Biochemist: The target is a bacterial DUF488 family protein: MANIIYKRVYDLDESDRQRVLVDRLWPRGKSKEELNIIEWAKDITPSTELRQNYHKGKLVYLDFAAAYQRELENNDEAAAFIAKLNELLNNGDVTLTYTSKDVEHSHMPTLRNFIAKKIPR

The starting design is a 91-residue minibinder: QRRALNADGTLNLDALDSFVENKGSRYTSYLFEVMRRNGADDDTIDRVVDAVAEAMLQAFAFVANVTLTDEQERQAKRLLRRYLRREARRQ

Predicted complex (target, then binder):
């Protein structure tokens, strides 16, 4: 059974054959050739406004995570992403790659939980 | 280093306790901030505790790279809520 793998962009290796970037911004210091992603899923990441308010300290993490959950629930691109992810899983493992170092306080726990509920494994 | 699940597939409570010990203060900071903004009545505290426990659970599962069953989630959240309620009372 194919797996969904979560890795920081700096931890990618040759085993990560189907790479999807799940960040709003392109990782600093990485060329397109180095990342070799098949999909840049910008539209299912936190909106620009939400991301900026969180980075500026205008939202505590709890408010950021709740708002992002609502964005995912109301975003047609999230449903399309789930369908695309199911297609990719027919071809093997999929690596969802991200930049955040402090992953516990990023969008990633919320996104993973959303995916897990839509694609039970 | 502690696995989120025991070899038999059950929730590893020592791993959860270790996560709380090492990471809990960041989550109690969120709890305290919301209490400062909204007051510390029991209904507000309960609502915030539930939301913070969910955030802690999602972070725990992500870092450990596991998908918990509904029962394991309920078990973990009970422990997390108990921790957070104790911290709220200390304020």
């Amino acid at each position: 059974m194919a797996n969904i793998i979560y890795k920081r962009v700096y931890d990618l290796d040759e085993s990560d054959r189907q790479r999807v970037l799940v960040d709003r911004l392109w990782p600093r210091g990485k060329s397109k050739e180095e990342l070799n992603i098949i999909e840049w899923a910008k539209d299912i990441t936190p909106s620009t406004e939400l991301r900026q308010n969180y980075h500026k300290g205008k939202l505590v993490y709890l408010d950021f995570a709740a708002a992002y959950q609502r964005e995912l629930e109301n975003n047609d691109e999230a449903a399309a992403f789930i369908a695309k992810l199911n297609e990719l899983l027919n071809n093997g493992d999929v690596t969802l790659t991200y930049t955040s170092k402090d992953v516990e306080h990023s969008h990633m726990p919320t996104l993973r939980n959303f995916i897990a509920k839509k694609i039970p494994r | 280093q502690r696995r989120a699940l025991n070899a038999d597939g059950t929730l590893n409570l020592d791993a959860l306790d270790s996560f709380v010990e090492n990471k809990g203060s960041r989550y109690t900071s969120y709890l305290f901030e919301v209490m400062r903004r909204n007051g510390a009545d029991d209904d507000t505290i309960d609502r915030v505790v539930d939301a913070v426990a969910e955030a802690m659970l999602q972070a725990f599962a992500f870092v450990a790279n596991v998908t918990l069953t509904d029962e394991q989630e309920r078990q973990a959240k009970r422990l997390l809520r108990r921790y957070l309620r104790r911290e709220a009372r200390r304020q």

What is the site like?

Structural biologist: On the target, it spans a hydrophobic stretch of Val60, Tyr61 and Leu62, a loop carrying Asp102, Glu104 and His105, and a helix bearing Pro109, Arg112 and Asn113. All structures and outcomes here are computed, with nothing measured in a laboratory.

Biochemist: In the first round, how well does the binder bind after Ala61Gln?

Structural biologist: Probably less well than before. Ala61 only grazes the target's Arg112, and the glutamine variant has no reliable predicted placement, so the contacts leave the loss unexplained. The starting design remains the template, meaning the best design so far.

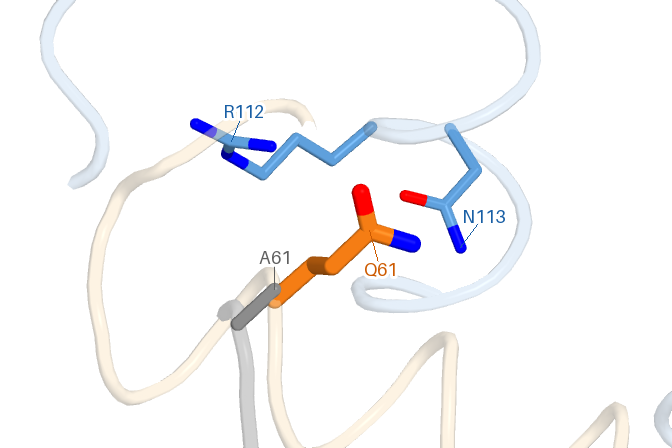
Ala61Gln near target Arg112 and Asn113, with the old side chain gray, the new one orange and target residues blue. Throughout, dashed lines are the polar contacts of just the one model drawn; the text counts only contacts that most of the models share.

Biochemist: Does the Ala51Asp substitution tend to improve or spoil binding?

Structural biologist: It tends to spoil predicted binding. Ala51, in the binder's second helix, rests against the target's Leu62. The variant's pose is uncertain, but a carboxylate is plausibly costly to bury against leucine.

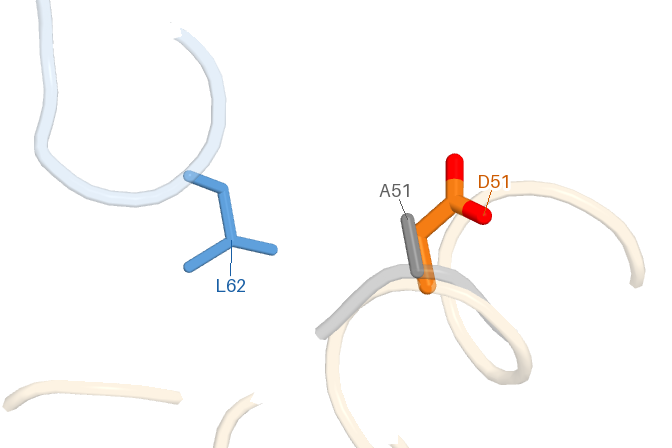
Ala51Asp beside target Leu62.

Biochemist: What's the verdict on Ala59Ile?

Structural biologist: Unfavourable, with weaker binding expected. Ala59, on the same helix, lies against the target's Glu104. Isoleucine yields no dependable arrangement, perhaps because a branched side chain crowds a space that suits a methyl group.

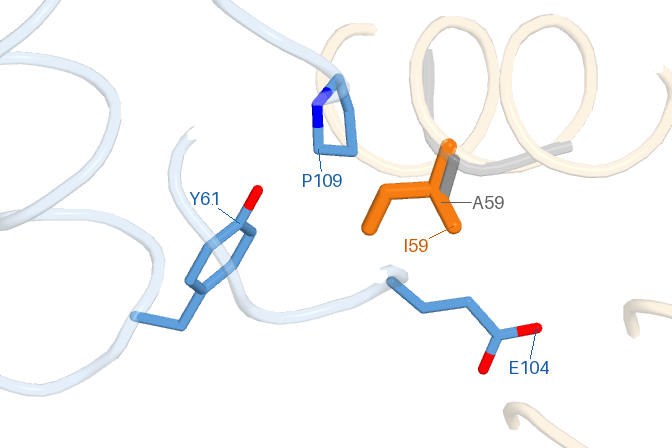
Ala59Ile overlaid on the template's pose, with target Tyr61, Glu104 and Pro109.

Biochemist: Is it true, as my colleague thinks, that Arg26Leu binds more poorly than the template?

Structural biologist: Yes, according to the prediction. Arg26, in the binder's first helix, forms a salt bridge with target Asp102 and both touches and hydrogen-bonds to target His105. Leucine can supply neither polar interaction, which may be why its variant cannot be placed confidently.

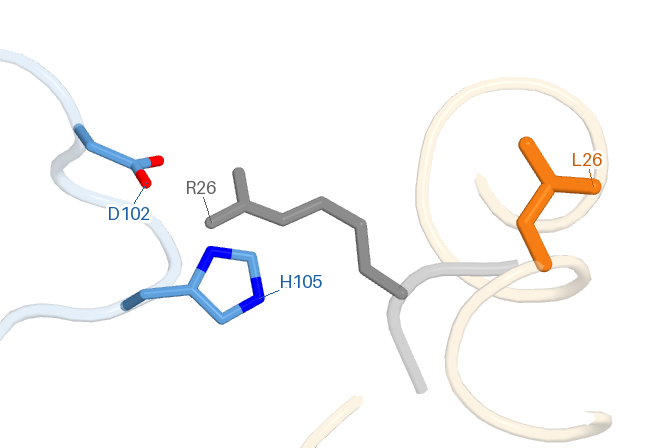
Arg26Leu overlaid on the template's pose, with target Asp102 and His105.

Biochemist: Is binding gained or reduced with Phe62Trp?

Structural biologist: Reduced, as modelled. Phe62, in the second helix, nestles among the target's Tyr6, Tyr98, Val103, Met108, Pro109 and Arg112. No convincing pose emerges with tryptophan, suggesting that this largely hydrophobic pocket has little room for a bigger ring.

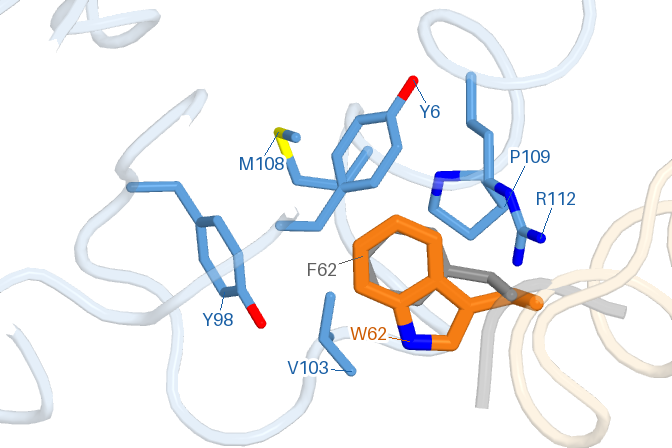
Phe62Trp among target Tyr6, Tyr98, Val103, Met108, Pro109 and Arg112.

Biochemist: Does Asn65Gln bring about stronger binding than the template's?

Structural biologist: No, predicted binding weakens. Asn65, in the loop after the second helix, only brushes the target's Arg112. The longer amide leaves the complex uncertain, and so slight a contact offers no clear reason.

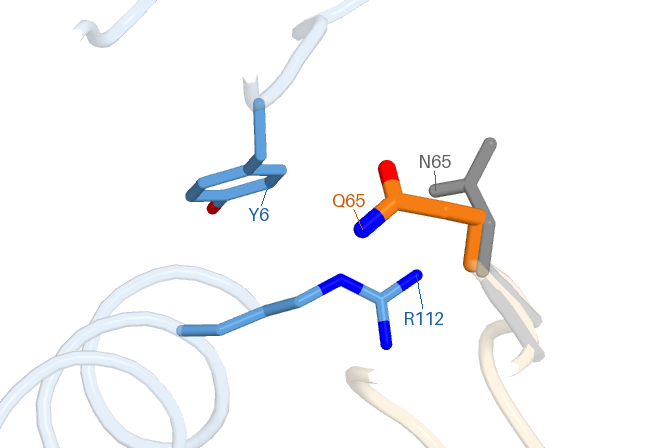
Asn65Gln near target Tyr6 and Arg112.

Biochemist: After Tyr27Trp, how well does the binder bind?

Structural biologist: Probably less well. Tyr27, in the first helix, lightly touches the target's Glu104 and His105, while the variant has no trustworthy computed pose. The wider ring may fit poorly, though the contacts do not establish that.

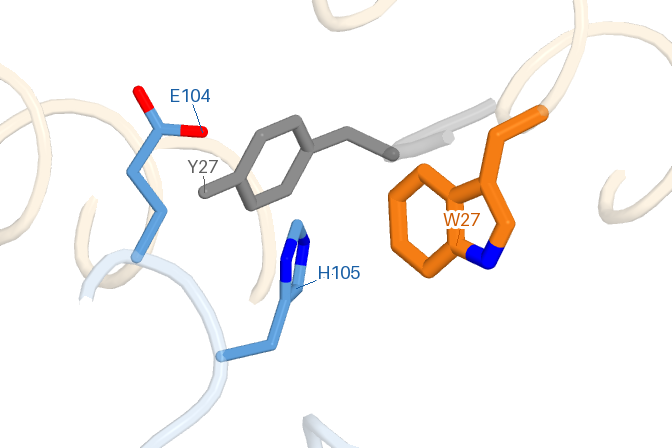
Tyr27Trp superimposed on the template's pose, with target Glu104 and His105.

Biochemist: Does Thr67Asp tend to help or harm binding?

Structural biologist: It is predicted to harm it. The binder's loop residue Thr67 scarcely reaches the target's Arg112. Aspartate could in principle pair with arginine, but no reliable pose supports that, and the decline goes unexplained.

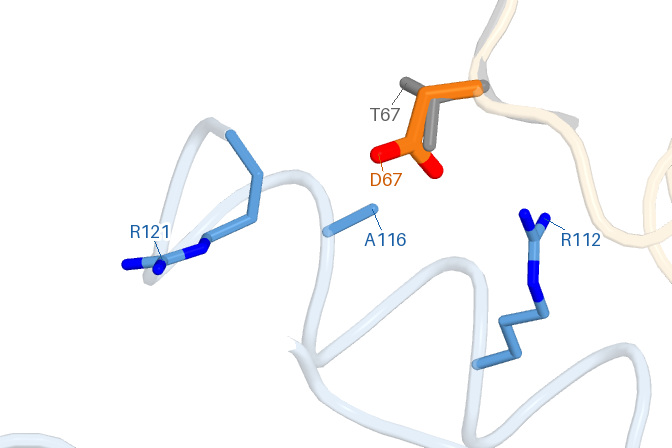
Thr67Asp superimposed on the template's pose, with target Arg112, Ala116 and Arg121.

Biochemist: What's the verdict on Gln58Glu?

Structural biologist: Unfavourable, with weaker modelled binding. Gln58, in the second helix, leans on the target's Asn113, whereas the variant's placement is unclear. Glutamate keeps the length but adds a charge, which may lack a partner here.

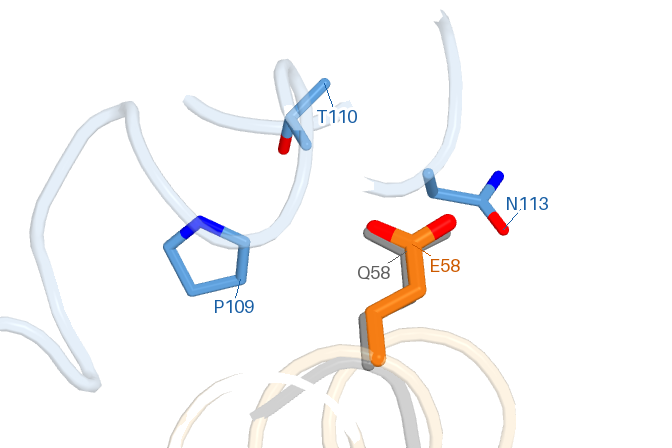
Gln58Glu overlaid on the template's pose, with target Pro109, Thr110 and Asn113.

Biochemist: My colleague thinks Lys23Asn binds more poorly than the template. Is that so?

Structural biologist: Yes, the prediction agrees. Lys23, in the first helix, lies along the target's Glu104 and forms a salt bridge with it. Short, neutral asparagine gives no settled pose, plausibly for want of that reach and charge.

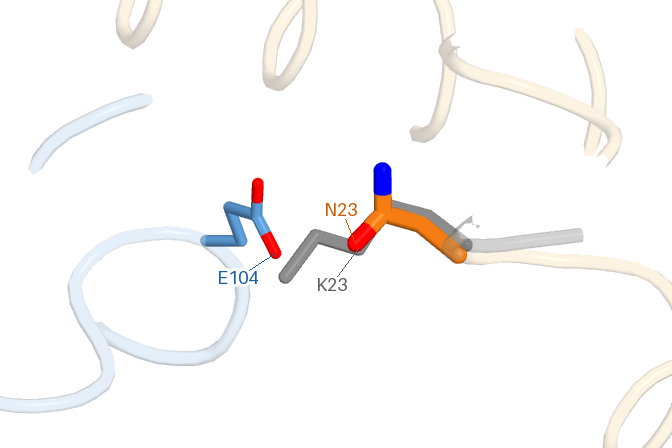
Lys23Asn overlaid on the template's pose, with target Glu104.

Biochemist: Is binding gained or reduced with Tyr30Trp?

Structural biologist: Reduced, in the prediction. Tyr30, in the first helix, contacts the target's Tyr61 and His105, hydrogen-bonding to the latter. The variant cannot be positioned reliably, possibly because tryptophan is too bulky. The template is still the starting design.

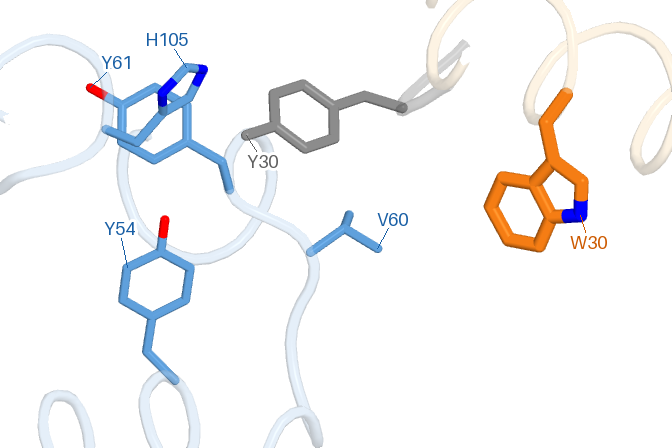
Tyr30Trp superimposed on the template's pose, with target Tyr54, Val60, Tyr61 and His105.

Biochemist: Does Gln58Asn bring about stronger binding than the template's?

Structural biologist: Yes, far stronger binding is predicted. Asn58 keeps glutamine's contact with target Asn113 and adds one with target Pro109. Elsewhere, binder Glu73 gains a salt bridge to target Lys117. A shorter, still neutral amide may let the helices settle together more closely. Asn58 enters the template.

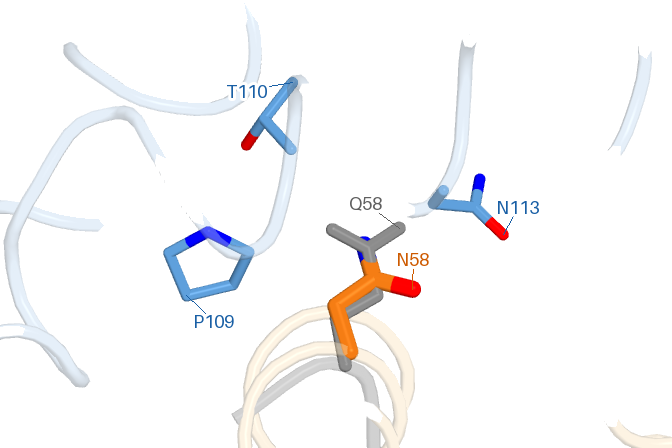
Gln58Asn beside target Pro109, Thr110 and Asn113.

Biochemist: After Tyr30Asp, how well does that template bind?

Structural biologist: Probably better than before, as modelled. In this template, Tyr30 touches the target's Tyr61, Leu62 and His105, with a hydrogen bond to the histidine. Asp30 instead sits against target Val60 and Leu62 and hydrogen-bonds to the Leu62 backbone, while binder Glu33 regains contact with target Val60. A small acceptor seems to suit this stretch of backbone better than a large ring. Asp30 is carried forward.

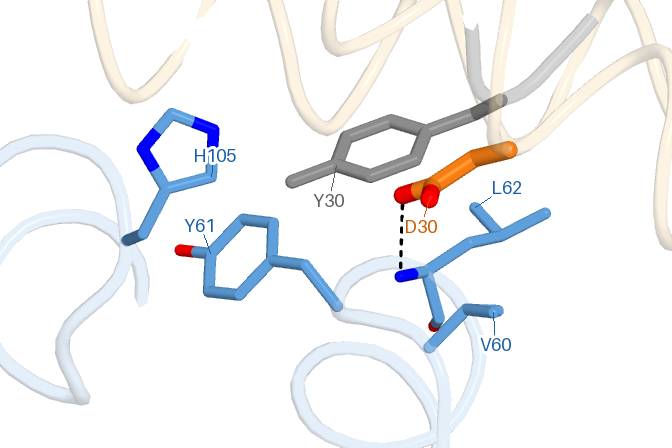
Tyr30Asp with target Val60, Tyr61, Leu62 and His105.

Biochemist: Does Val52Ala tend to improve or spoil binding?

Structural biologist: It greatly improves predicted binding. Val52, in the second helix, presses on the target's Leu62, which alanine only skims. Binder Arg37 trades its salt bridge with target Asp63 for hydrogen bonds to the backbone of target Gly57 and Lys58, and binder Arg47 now pairs with that aspartate. Removing bulk apparently lets the surrounding interface reseat. Ala52 joins the template.

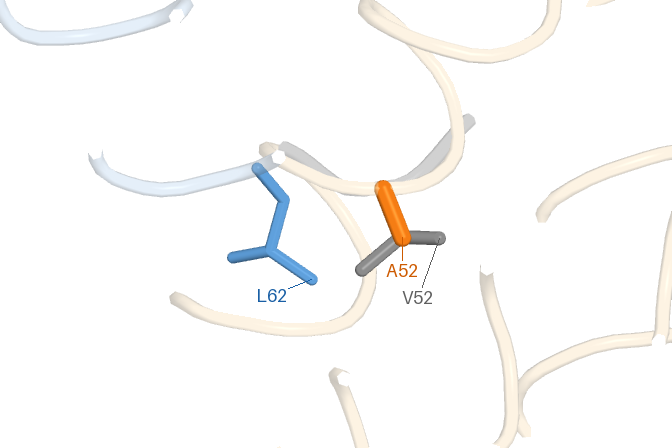
Val52Ala beside target Leu62.

Biochemist: What's the verdict on Thr69Ser?

Structural biologist: Neutral, with computed binding about unchanged. Neither side chain at this loop position keeps contact with the target. Binder Asp30 loses its hydrogen bond to the target's Leu62 backbone, at no evident cost. The template keeps threonine.

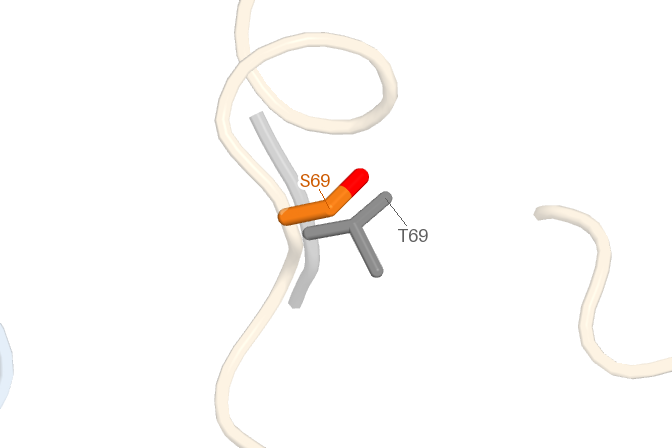
Thr69Ser, with no target residue close enough to draw.

Biochemist: Does Asn65Gly bind more poorly than the template, as my colleague thinks?

Structural biologist: No, predicted binding is comparable. Asn65 by now hydrogen-bonds to the target's Arg112, which glycine hardly touches. Hydrogen bonds from the binder's Ala61 backbone to that arginine, and from binder Asp30 to the target's Leu62 backbone, also disappear. These bonds therefore seem dispensable, but the template stays as it is.

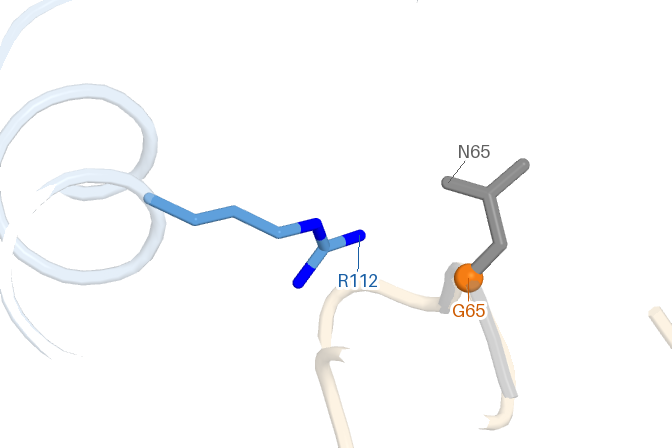
Asn65Gly near target Arg112.

Biochemist: Is binding gained or reduced with Asn38Lys?

Structural biologist: Neither; it is expected to stay about the same. This first-helix position has no lasting target contact with either residue. Binder Val48 loses its contact with target Leu62 without apparent penalty, and the substitution is not retained.

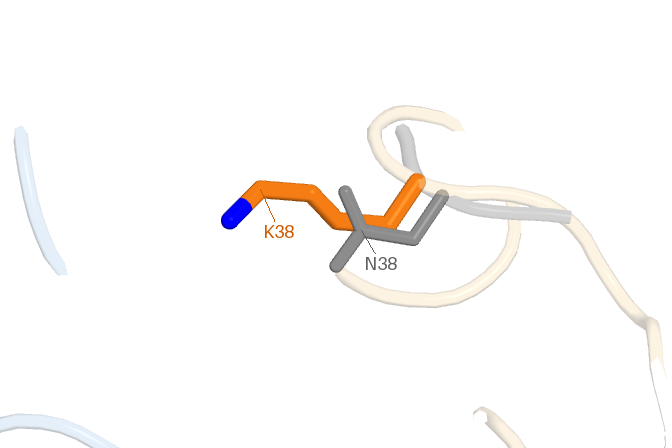
Asn38Lys, with no target residue near enough to show.

Biochemist: Does Tyr27Glu bring about stronger binding than the template's?

Structural biologist: No, modelled binding weakens sharply. In this template, Tyr27 rests against the target's Tyr61 and His105. Glutamate instead touches target Leu62 and hydrogen-bonds to target His105, and binder Ala52 gains contact with that leucine. However, binder Lys23 stops packing against target Glu104, and binder Arg26 and Arg37 lose their hydrogen bonds to the target's His105 and Gly57 backbone, respectively. The ring may hold the first helix in register, and tyrosine stays.

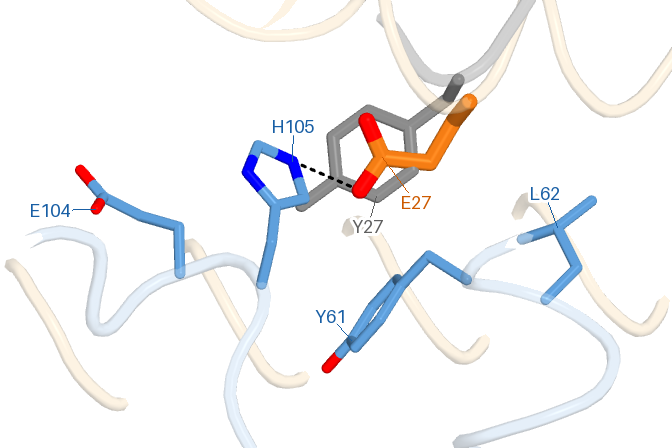
Tyr27Glu with target Tyr61, Leu62, Glu104 and His105.

Biochemist: Which design is best overall?

Structural biologist: The one carrying Tyr30Asp, Val52Ala and Gln58Asn, which has a confidently modelled interface and is predicted to bind far better than the start. Its sequence is: QRRALNADGTLNLDALDSFVENKGSRYTSDLFEVMRRNGADDDTIDRVVDAAAEAMLNAFAFVANVTLTDEQERQAKRLLRRYLRREARRQ

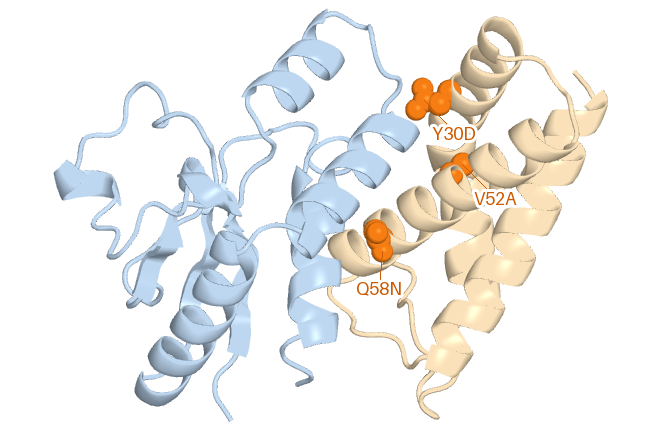
The whole final complex, with the target pale blue, the binder pale orange and side chains that differ from the start as orange spheres.

Biochemist: What does this target want from a binder?

Structural biologist: The predictions favour Phe62 in the target's hydrophobic pocket and Tyr27 against the target's Tyr61 and His105. They favour long, positive side chains facing the acidic loop, with binder Lys23 meeting target Glu104 and binder Arg26 meeting target Asp102. In the best design, binder Arg37 also grips target backbone, binder Arg47 pairs with target Asp63, and binder Asp70 and Glu73 pair with target Lys117, although no round tests these residues directly.

Elsewhere on the binder, they favour compact side chains: aspartate at 30 beside the target's backbone, a short neutral amide at 58, and alanine at 51, 52 and 59. Every predicted gain comes from a smaller residue and is accompanied by new contacts at other positions, whereas the substitutions at 38 and 69, away from the target, change little.

They argue against tryptophan at binder positions 27, 30 and 62, added bulk at 59, 61 and 65, acidic side chains at 27, 51, 58 and 67, and giving up the positive charge at 23 or 26.